A nanobody against a bacterial YCII-related domain

The surface this nanobody covered on its target, a bacterial YCII-related domain-containing protein, ran along a methionine-rich helix and across the neighbouring strands and loops. Every structure and binding effect described here was predicted by a model, and none is an experimental finding.

The target sequence: MRVMVLVKATTESEAESAPPEWTAEMMQAMGRFNDDLREAGILLAAEGLQPSRHGKRVAFDGADRTVIDGPFAQTSELVAGYWLWEVRDMDEAVAWVKRCPNPMPVPSEIEIRPLYERRASD

The starting nanobody: QVQLAETGGGLVQPGGARTLSCAASESVLSMSTMGWYRQAPGKPRELVAEITTDGRTNYGDSLKGRFTISRDNAANTVNLQMNNLAPEDTALYYCNARMQWLVYKVDYWGQGTQVTVSS

A model of the two together, with the target as the first chain:
């Protein structure tokens, strides 16, 4: 099954304010984690997103289309980056995420969301 | 600590070929745009070639076709194949890893390997 693995934003990722020495250590650990995912055949894609101040939303209301510039409220609901994984089940995805180095210099969350299956019989 | 080690430099005759190799001490390539830069005496450092995590390449002006960058993430190495070398290619060649993930960026540089093209 495929899952989106969503790195939730923090005030620090939105402000780009992480300490340099923490950043260097986290990036080395993250590199090792991503290589483990790749070696296990799990890693399909990974990307980082810029802070929401560079983002836009398009609000839909009937025929109306309204552009809203970032930054956006509810920082913990924003996404700083993502992976796409091929895993057996959600238990495997959770087990892998537990091995991930914290991608933020503060307490943070990673959200795992299964994709709809695209089967040959569908 | 991530360390980058360049090999493959040396003395080369005009028209010759060389392959430079860069080995990383840590697993960093999967999150890095890898690059080769060069610096001739009295000149600024310039881009030779770079290769993104997804394999897209970019070359310095007039180097495309003579130089080819490739990466081997399993071997944790990046190679630069240089063909038809000329005296103006004489320089100290540096490996670079520009590691980026989320909003985070870290640069790593090798010590460089000298390529000298002489008659």
């Amino acid at each position: 099954m495929r899952v989106m693995v969503l790195v939730k934003a923090t005030t620090e990722s939105e402000a780009e304010s992480a300490p340099p020495e923490w950043t260097a250590e986290m990036m080395q650990a993250m590199g090792r984690f991503n290589d483990d995912l790749r070696e296990a055949g799990i890693l399909l894609a990974a990307e980082g997103l810029q802070p929401s101040r560079h983002g836009k939303r398009v609000a839909f209301d009937g025929a109306d289309r309204t552009v809203i510039d970032g930054p956006f409220a509810q920082t913990s609901e924003l996404v700083a980056g993502y992976w796409l994984w091929e895993v057996r089940d959600m238990d495997e995805a959770v087990a892998w995420v537990k091995r991930c180095p914290n991608p933020m210099p503060v307490p943070s969350e990673i959200e795992i969301r299964p994709l709809y299956e695209r089967r040959a019989s569908d | 600590q991530v360390q980058l080690a360049e090999t493959g430099g040396g003395l080369v005759q005009p028209g010759g070929a060389r392959t430079l190799s860069c080995a990383a001490s840590e697993s960093v390539l999967s999150m890095s745009t890898m690059g080769w830069y060069r610096q001739a005496p009295g000149k600024p450092r310039e881009l030779v070639a770079e290769i993104t995590t997804d394999g897209r390449t970019n070359y310095g002006d007039s180097l495309k076709g003579r130089f080819t960058i490739s990466r081997d993430n399993a071997a944790n190495t990046v190679n630069l194949q240089m063909n038809n070398l000329a005296p103006e290619d004489t320089a100290l060649y540096y490996c670079n890893a520009r590691m980026q993930w989320l909003v985070y960026k870290v640069d790593y540089w090798g010590q460089g390997t000298q390529v000298t093209v002489s008659s």

Residues are numbered sequentially along each chain, without an antibody numbering scheme. At the start, the binder's CDR3 lay against the target's M26, M27 and their surroundings, while its CDR1 made polar contacts farther along the helix, at R32 and D35. Each mutant was made from the best design so far, which we will call the working design.

We began in CDR3 with Y to K at position 104. The tyrosine had rested against the target's A18, W22, T23, M26 and M27 and hydrogen-bonded to the backbone of P103. Judged against the working design, the mutation conferred greatly diminished predicted binding. The mutant could not be placed reliably, but a flexible, charged chain was probably a poor substitute for a ring among such nonpolar neighbours.

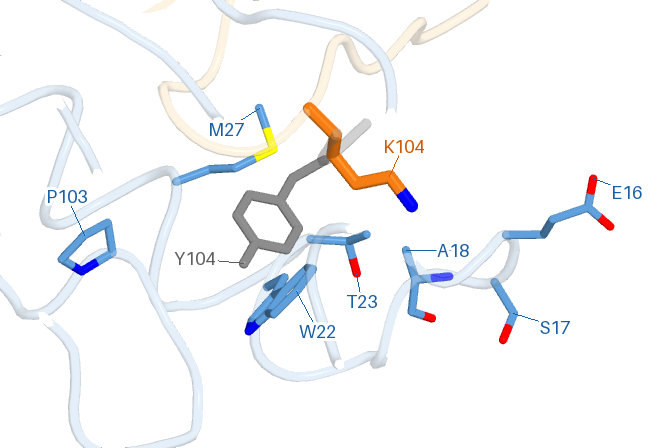
Y to K at position 104 near the target's A18, W22, M27 and P103, with the old side chain gray, the new one orange and target residues blue. Throughout, dashed lines are the polar contacts of just the one model drawn; some don't hold up in repeat predictions, and the text doesn't count them.

Next came M to N at position 99, where the CDR3 methionine had touched the target's M27. When asparagine was introduced, the modelled complex was much weaker, and its geometry uncertain. A short, polar amide presumably could not replace the greasy contact between methionines.

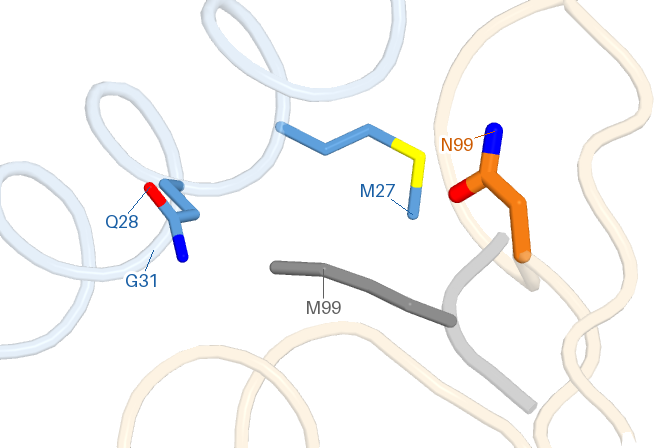
M to N at position 99, with the target's M27, Q28 and G31.

In CDR1 we had S to R at position 30, replacing a serine that hydrogen-bonded to the target's D35. Once arginine was introduced, the predicted interaction weakened. It formed a salt bridge with D35, but also pressed against the target's R38, and the nearby like charge may have offset that gain.

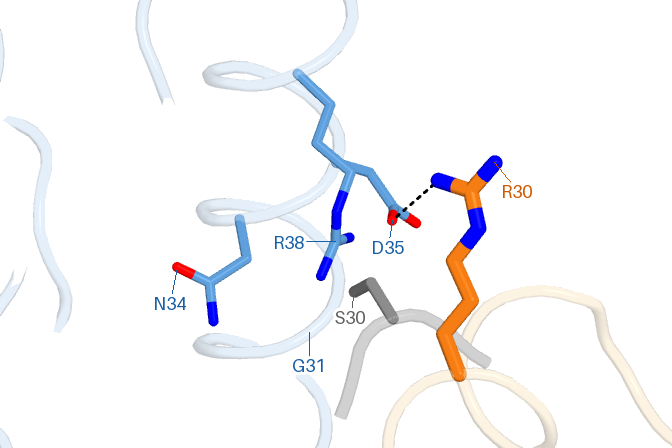
S to R at position 30, with the target's N34, D35 and R38.

Then came Y to S at position 104, exchanging the ring that lay against the target's W22 and M26 for a small side chain that still carried a hydroxyl. As a result, predicted affinity decreased sharply. No dependable complex emerged, and serine was probably too small to cover the same surface.

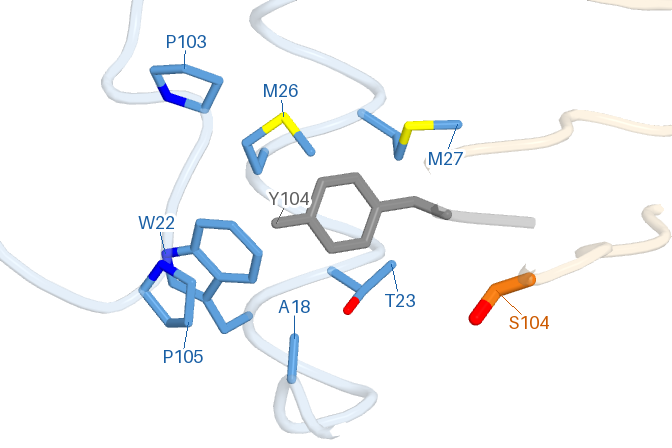
Y to S at position 104, laid onto the earlier design's pose, with the target's W22, M26, M27 and P103.

Y to M at position 104 offered the same target residues a long, nonpolar side chain. Compared with the working design, it conferred far poorer predicted binding. The arrangement was again unresolved, but the result suggested that hydrophobicity alone was insufficient and that the flat ring mattered.

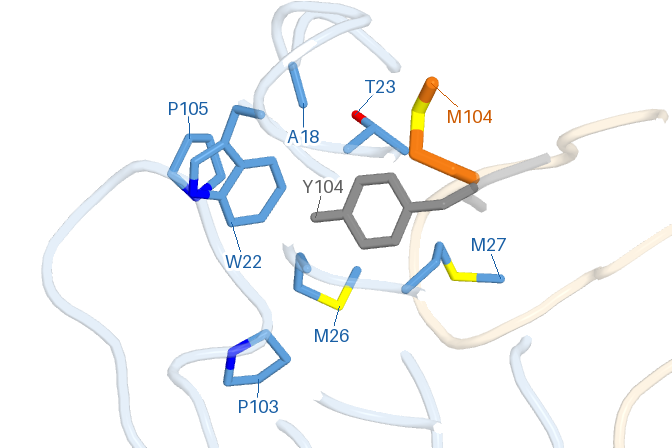
Y to M at position 104, with the target's A18, W22, M26 and M27.

The next mutation was V to H at position 106, a CDR3 valine that had touched the target's M27. With histidine introduced, the modelled complex was essentially no different in strength, and we kept the valine. The histidine met the target's A24 instead, while the binder's Y104 traded some contacts and lost its hydrogen bond. Those gains and losses may have balanced.

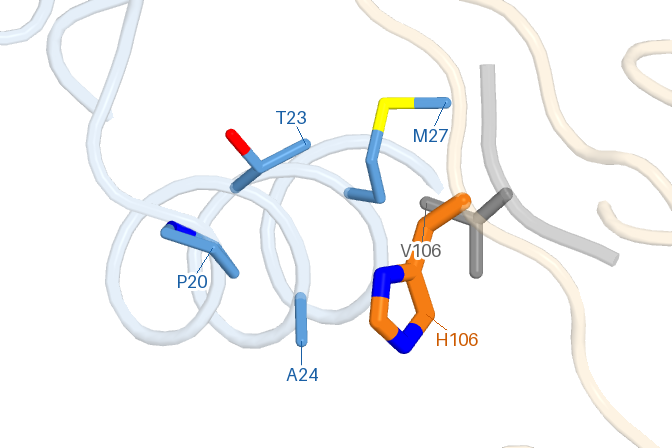
V to H at position 106, with the target's T23, A24 and M27.

S to M at position 30 replaced the serine that bonded to the target's D35. Once methionine was in place, the computed interaction weakened. The new side chain found no lasting contact with the target. Taken with the arginine, this suggested that a small hydrogen-bonding residue suited the spot better than a long one.

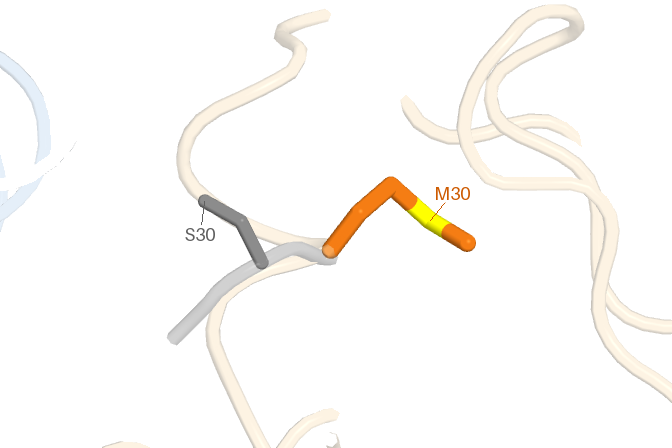
S to M at position 30, with the old binder laid onto the new pose and no target residue near enough to draw.

Back in CDR3 came L to N at position 102. The leucine had only grazed the target's V7, G48, A80, G81, P103 and M104. As a result of the mutation, predicted affinity fell steeply, and the binder had no trustworthy placement. Such light contacts hardly explained the loss, though the leucine may have sheltered a nonpolar patch or helped shape the loop.

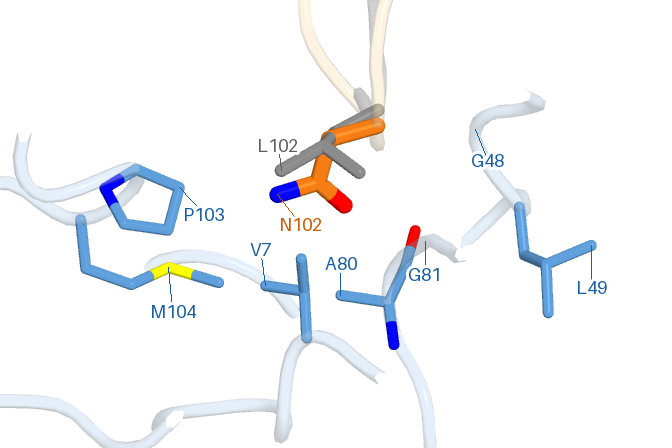
L to N at position 102, with the target's V7, G48, A80 and G81.

Next door was W to V at position 101. This tryptophan had reached the target's V7, M26, M27, M30, W83 and P103. Against the working design, valine conferred greatly reduced predicted binding. Its position on the target remained uncertain, but so small a side chain probably left much of a hydrophobic pocket empty.

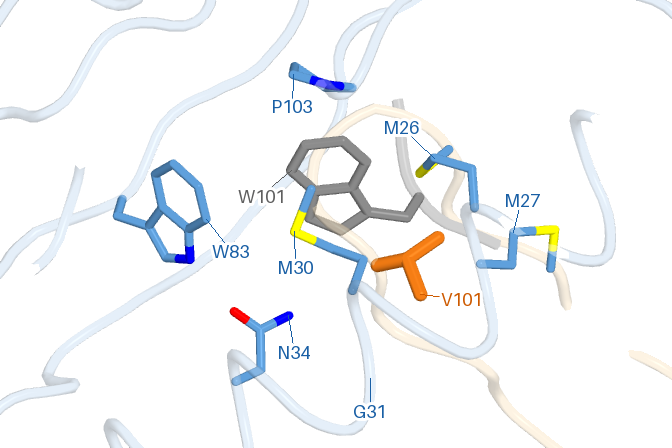
W to V at position 101, with the target's M26, M27, M30 and W83.

Then we had E to W at position 26 in CDR1, where the glutamate had formed a salt bridge with the target's R32. When tryptophan was introduced, the modelled complex was much tighter, and this mutant became the working design. The ring settled against the target's N34, R38 and L43. The binder's S27 gained a hydrogen bond to the backbone of the target's G31, and its Q1 made a backbone hydrogen bond to the target's Q28. Covering leucine and arginine with a broad ring, together with the resettling of CDR1, was apparently worth more than the salt bridge.

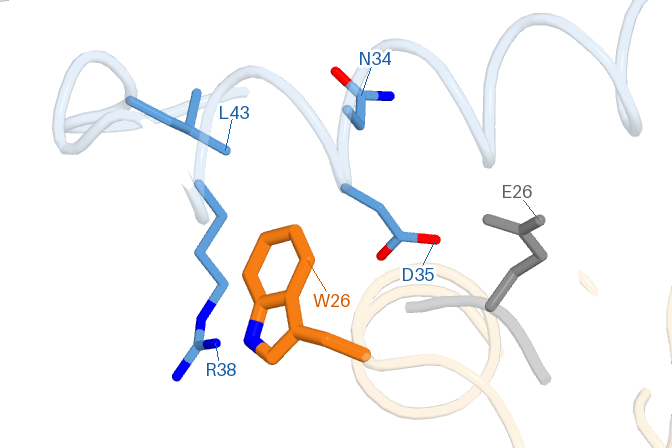
E to W at position 26, with the old binder laid onto the new pose and the target's N34, D35, R38 and L43.

With W26 carried forward, we came to V to L at position 103. The CDR3 valine had sat against the target's S13, E16 and P51. Once leucine was introduced, the predicted interaction weakened greatly. It still touched S13 and E16 but lost P51, and the binder's W26 lost the target's N34. The longer side chain may have fitted poorly and nudged the binder.

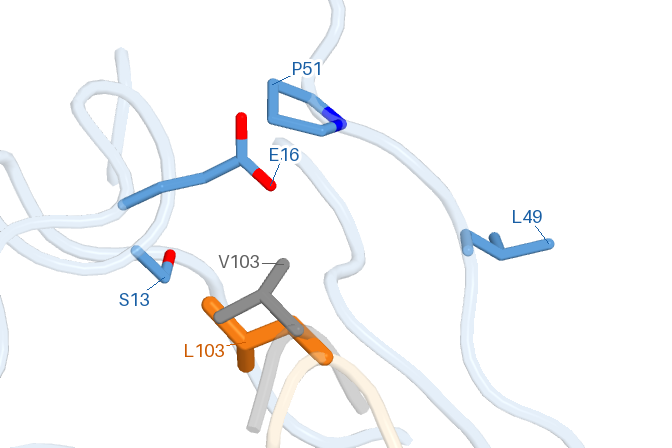
V to L at position 103, with the target's S13, E16, L49 and P51.

Y to F at position 104 removed the hydroxyl from the tyrosine, which lay along the target's A18, W22, T23, M26 and M27 and bonded to the backbone of P103. As a result, predicted affinity increased, and this mutant became the working design. The phenylalanine kept A18, W22 and M26, gave up the rest, and gained the target's S13 and M104. The binder's W101 left the target's P103 but reached N34 and A46, and its L102 rested more firmly on the target's A80. Freed of the hydroxyl, the ring probably let the loop seat better.

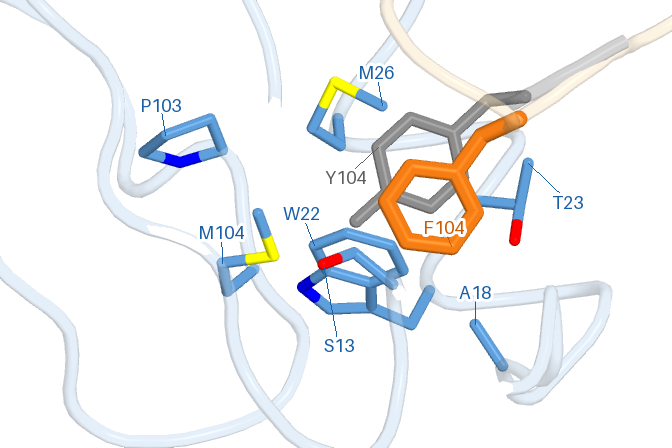
Y to F at position 104, with the target's S13, A18, W22, M26 and M104.

On the design carrying W26 and F104, we tried L to F at position 102, where the leucine touched the target's A80. Judged against the working design, it conferred much poorer predicted binding. The ring reached the target's V7, E47, G48, A80 and G81, while the binder's F104 lost the target's S13. More contact was no guarantee of a better fit, and the extra bulk may have displaced the loop.

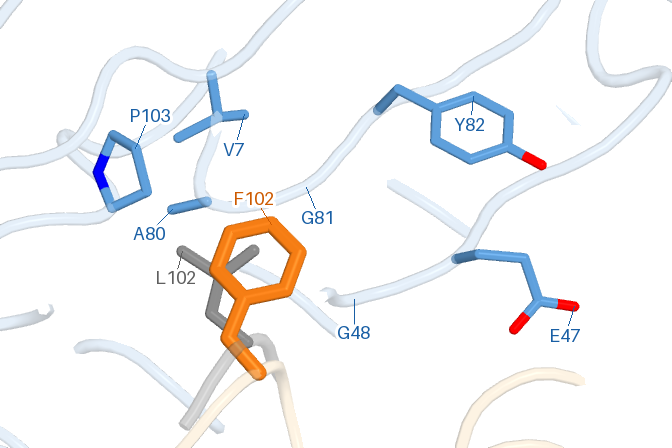
L to F at position 102, with the target's V7, E47, G48, A80 and G81.

V to L at position 103 then returned in this new setting, with the valine still against the target's S13, E16 and P51. When leucine was introduced, the modelled complex was far weaker. The binder adopted a different pose, with the leucine against the target's E47 and G48. In both settings, the site seemed to prefer valine's compact shape.

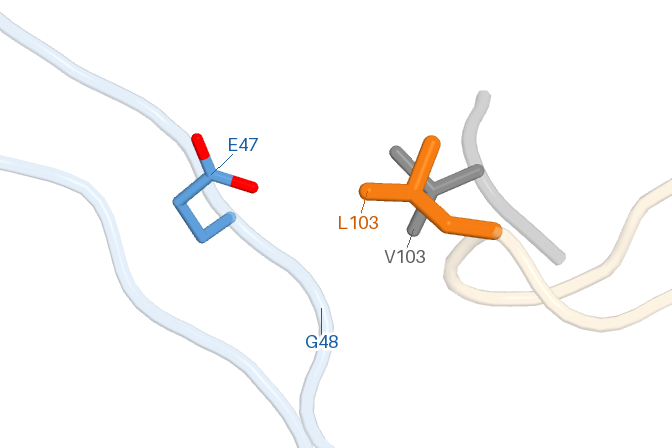
V to L at position 103, with the old binder laid onto the new pose and the target's E47 and G48.

L to N at position 102 was also revisited, now that the leucine rested on the target's A80. Once asparagine was introduced, the predicted interaction weakened, though less drastically than before. Asparagine still touched A80, so the contacts alone did not explain it. Burying a polar amide beside nonpolar surface may have been costly.

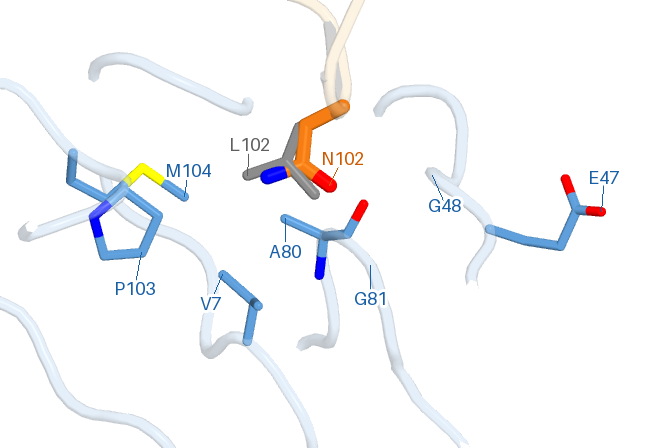
L to N at position 102, with the target's V7, G48, A80 and G81.

Next was F to N at position 104, replacing the ring that touched the target's S13, A18, W22, M26 and M104. As a result, predicted affinity decreased greatly. The complex could not be modelled with confidence, and a small amide probably offered too little nonpolar surface.

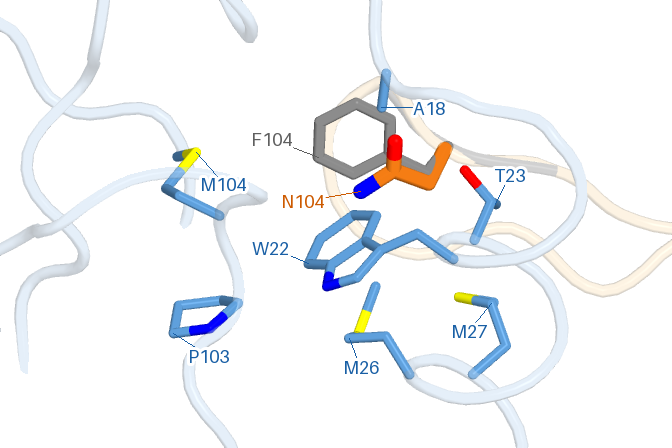
F to N at position 104, with the target's A18, W22, M26 and M104.

F to D at position 104 put a carboxylate where the ring had met those same target residues. Relative to the working design, it conferred severely diminished predicted binding. No reliable arrangement was found. Losing the ring was the likely cause, perhaps compounded by the cost of burying a charge.

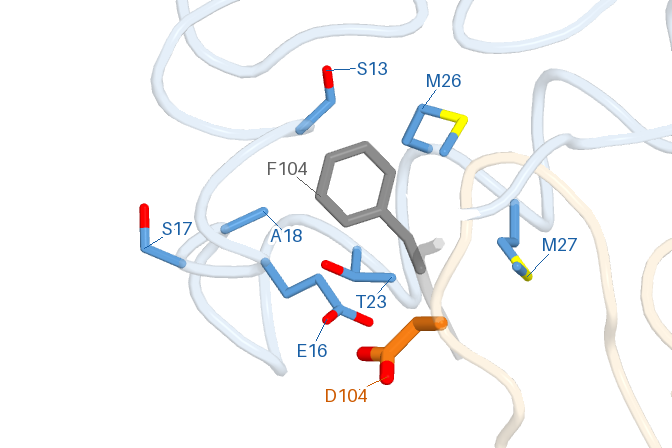
F to D at position 104, with the target's S13, E16, A18 and M26.

W to H at position 101 replaced the tryptophan, which now touched the target's M26, M27, M30, N34, A46 and W83. When histidine was introduced, the modelled complex was much weaker and its pose doubtful. Although aromatic, histidine was probably too small and polar for this pocket.

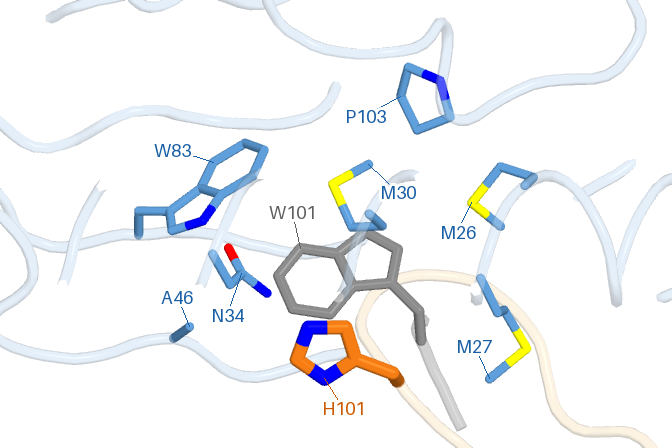
W to H at position 101, with the target's M26, M27, M30 and W83.

The best design overall carried E to W at position 26 and Y to F at position 104. It had a confidently modelled interface and was predicted to bind far better than the starting nanobody.

The final sequence: QVQLAETGGGLVQPGGARTLSCAASWSVLSMSTMGWYRQAPGKPRELVAEITTDGRTNYGDSLKGRFTISRDNAANTVNLQMNNLAPEDTALYYCNARMQWLVFKVDYWGQGTQVTVSS

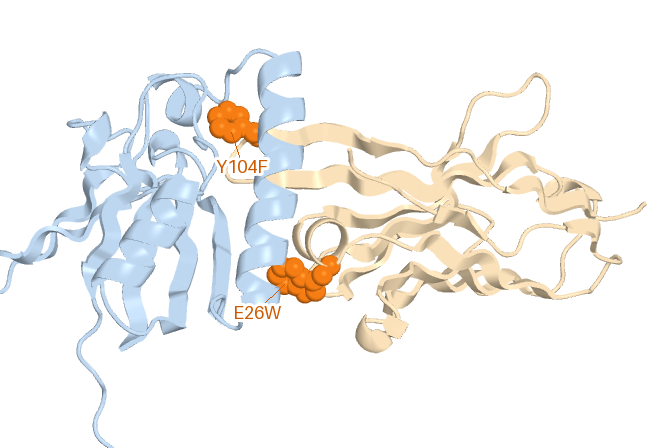
The whole final complex, with the target pale blue, the binder pale orange and the side chains that differ from the start as orange spheres.

So what did this target want from a binder? The predictions favored large aromatic side chains at the binder's positions 101, 104 and 26. That meant tryptophan at 101 among the target's M26, M27, M30 and W83, phenylalanine ahead of tyrosine at 104 against its W22 and M26, and tryptophan at 26 against its R38 and L43.

Around those rings, they favored nonpolar residues of the right size, with methionine at the binder's position 99, leucine at 102 and valine at 103. In CDR1, the binder's S27 hydrogen-bonded to the target's G31 and D35, and serine was preferred at position 30, while position 106 tolerated valine or histidine. The changes to avoid, by these predictions, were losing the ring at 104, shrinking the one at 101, putting a polar amide at 99 or 102, adding bulk at 102 or 103, and placing a long side chain at 30.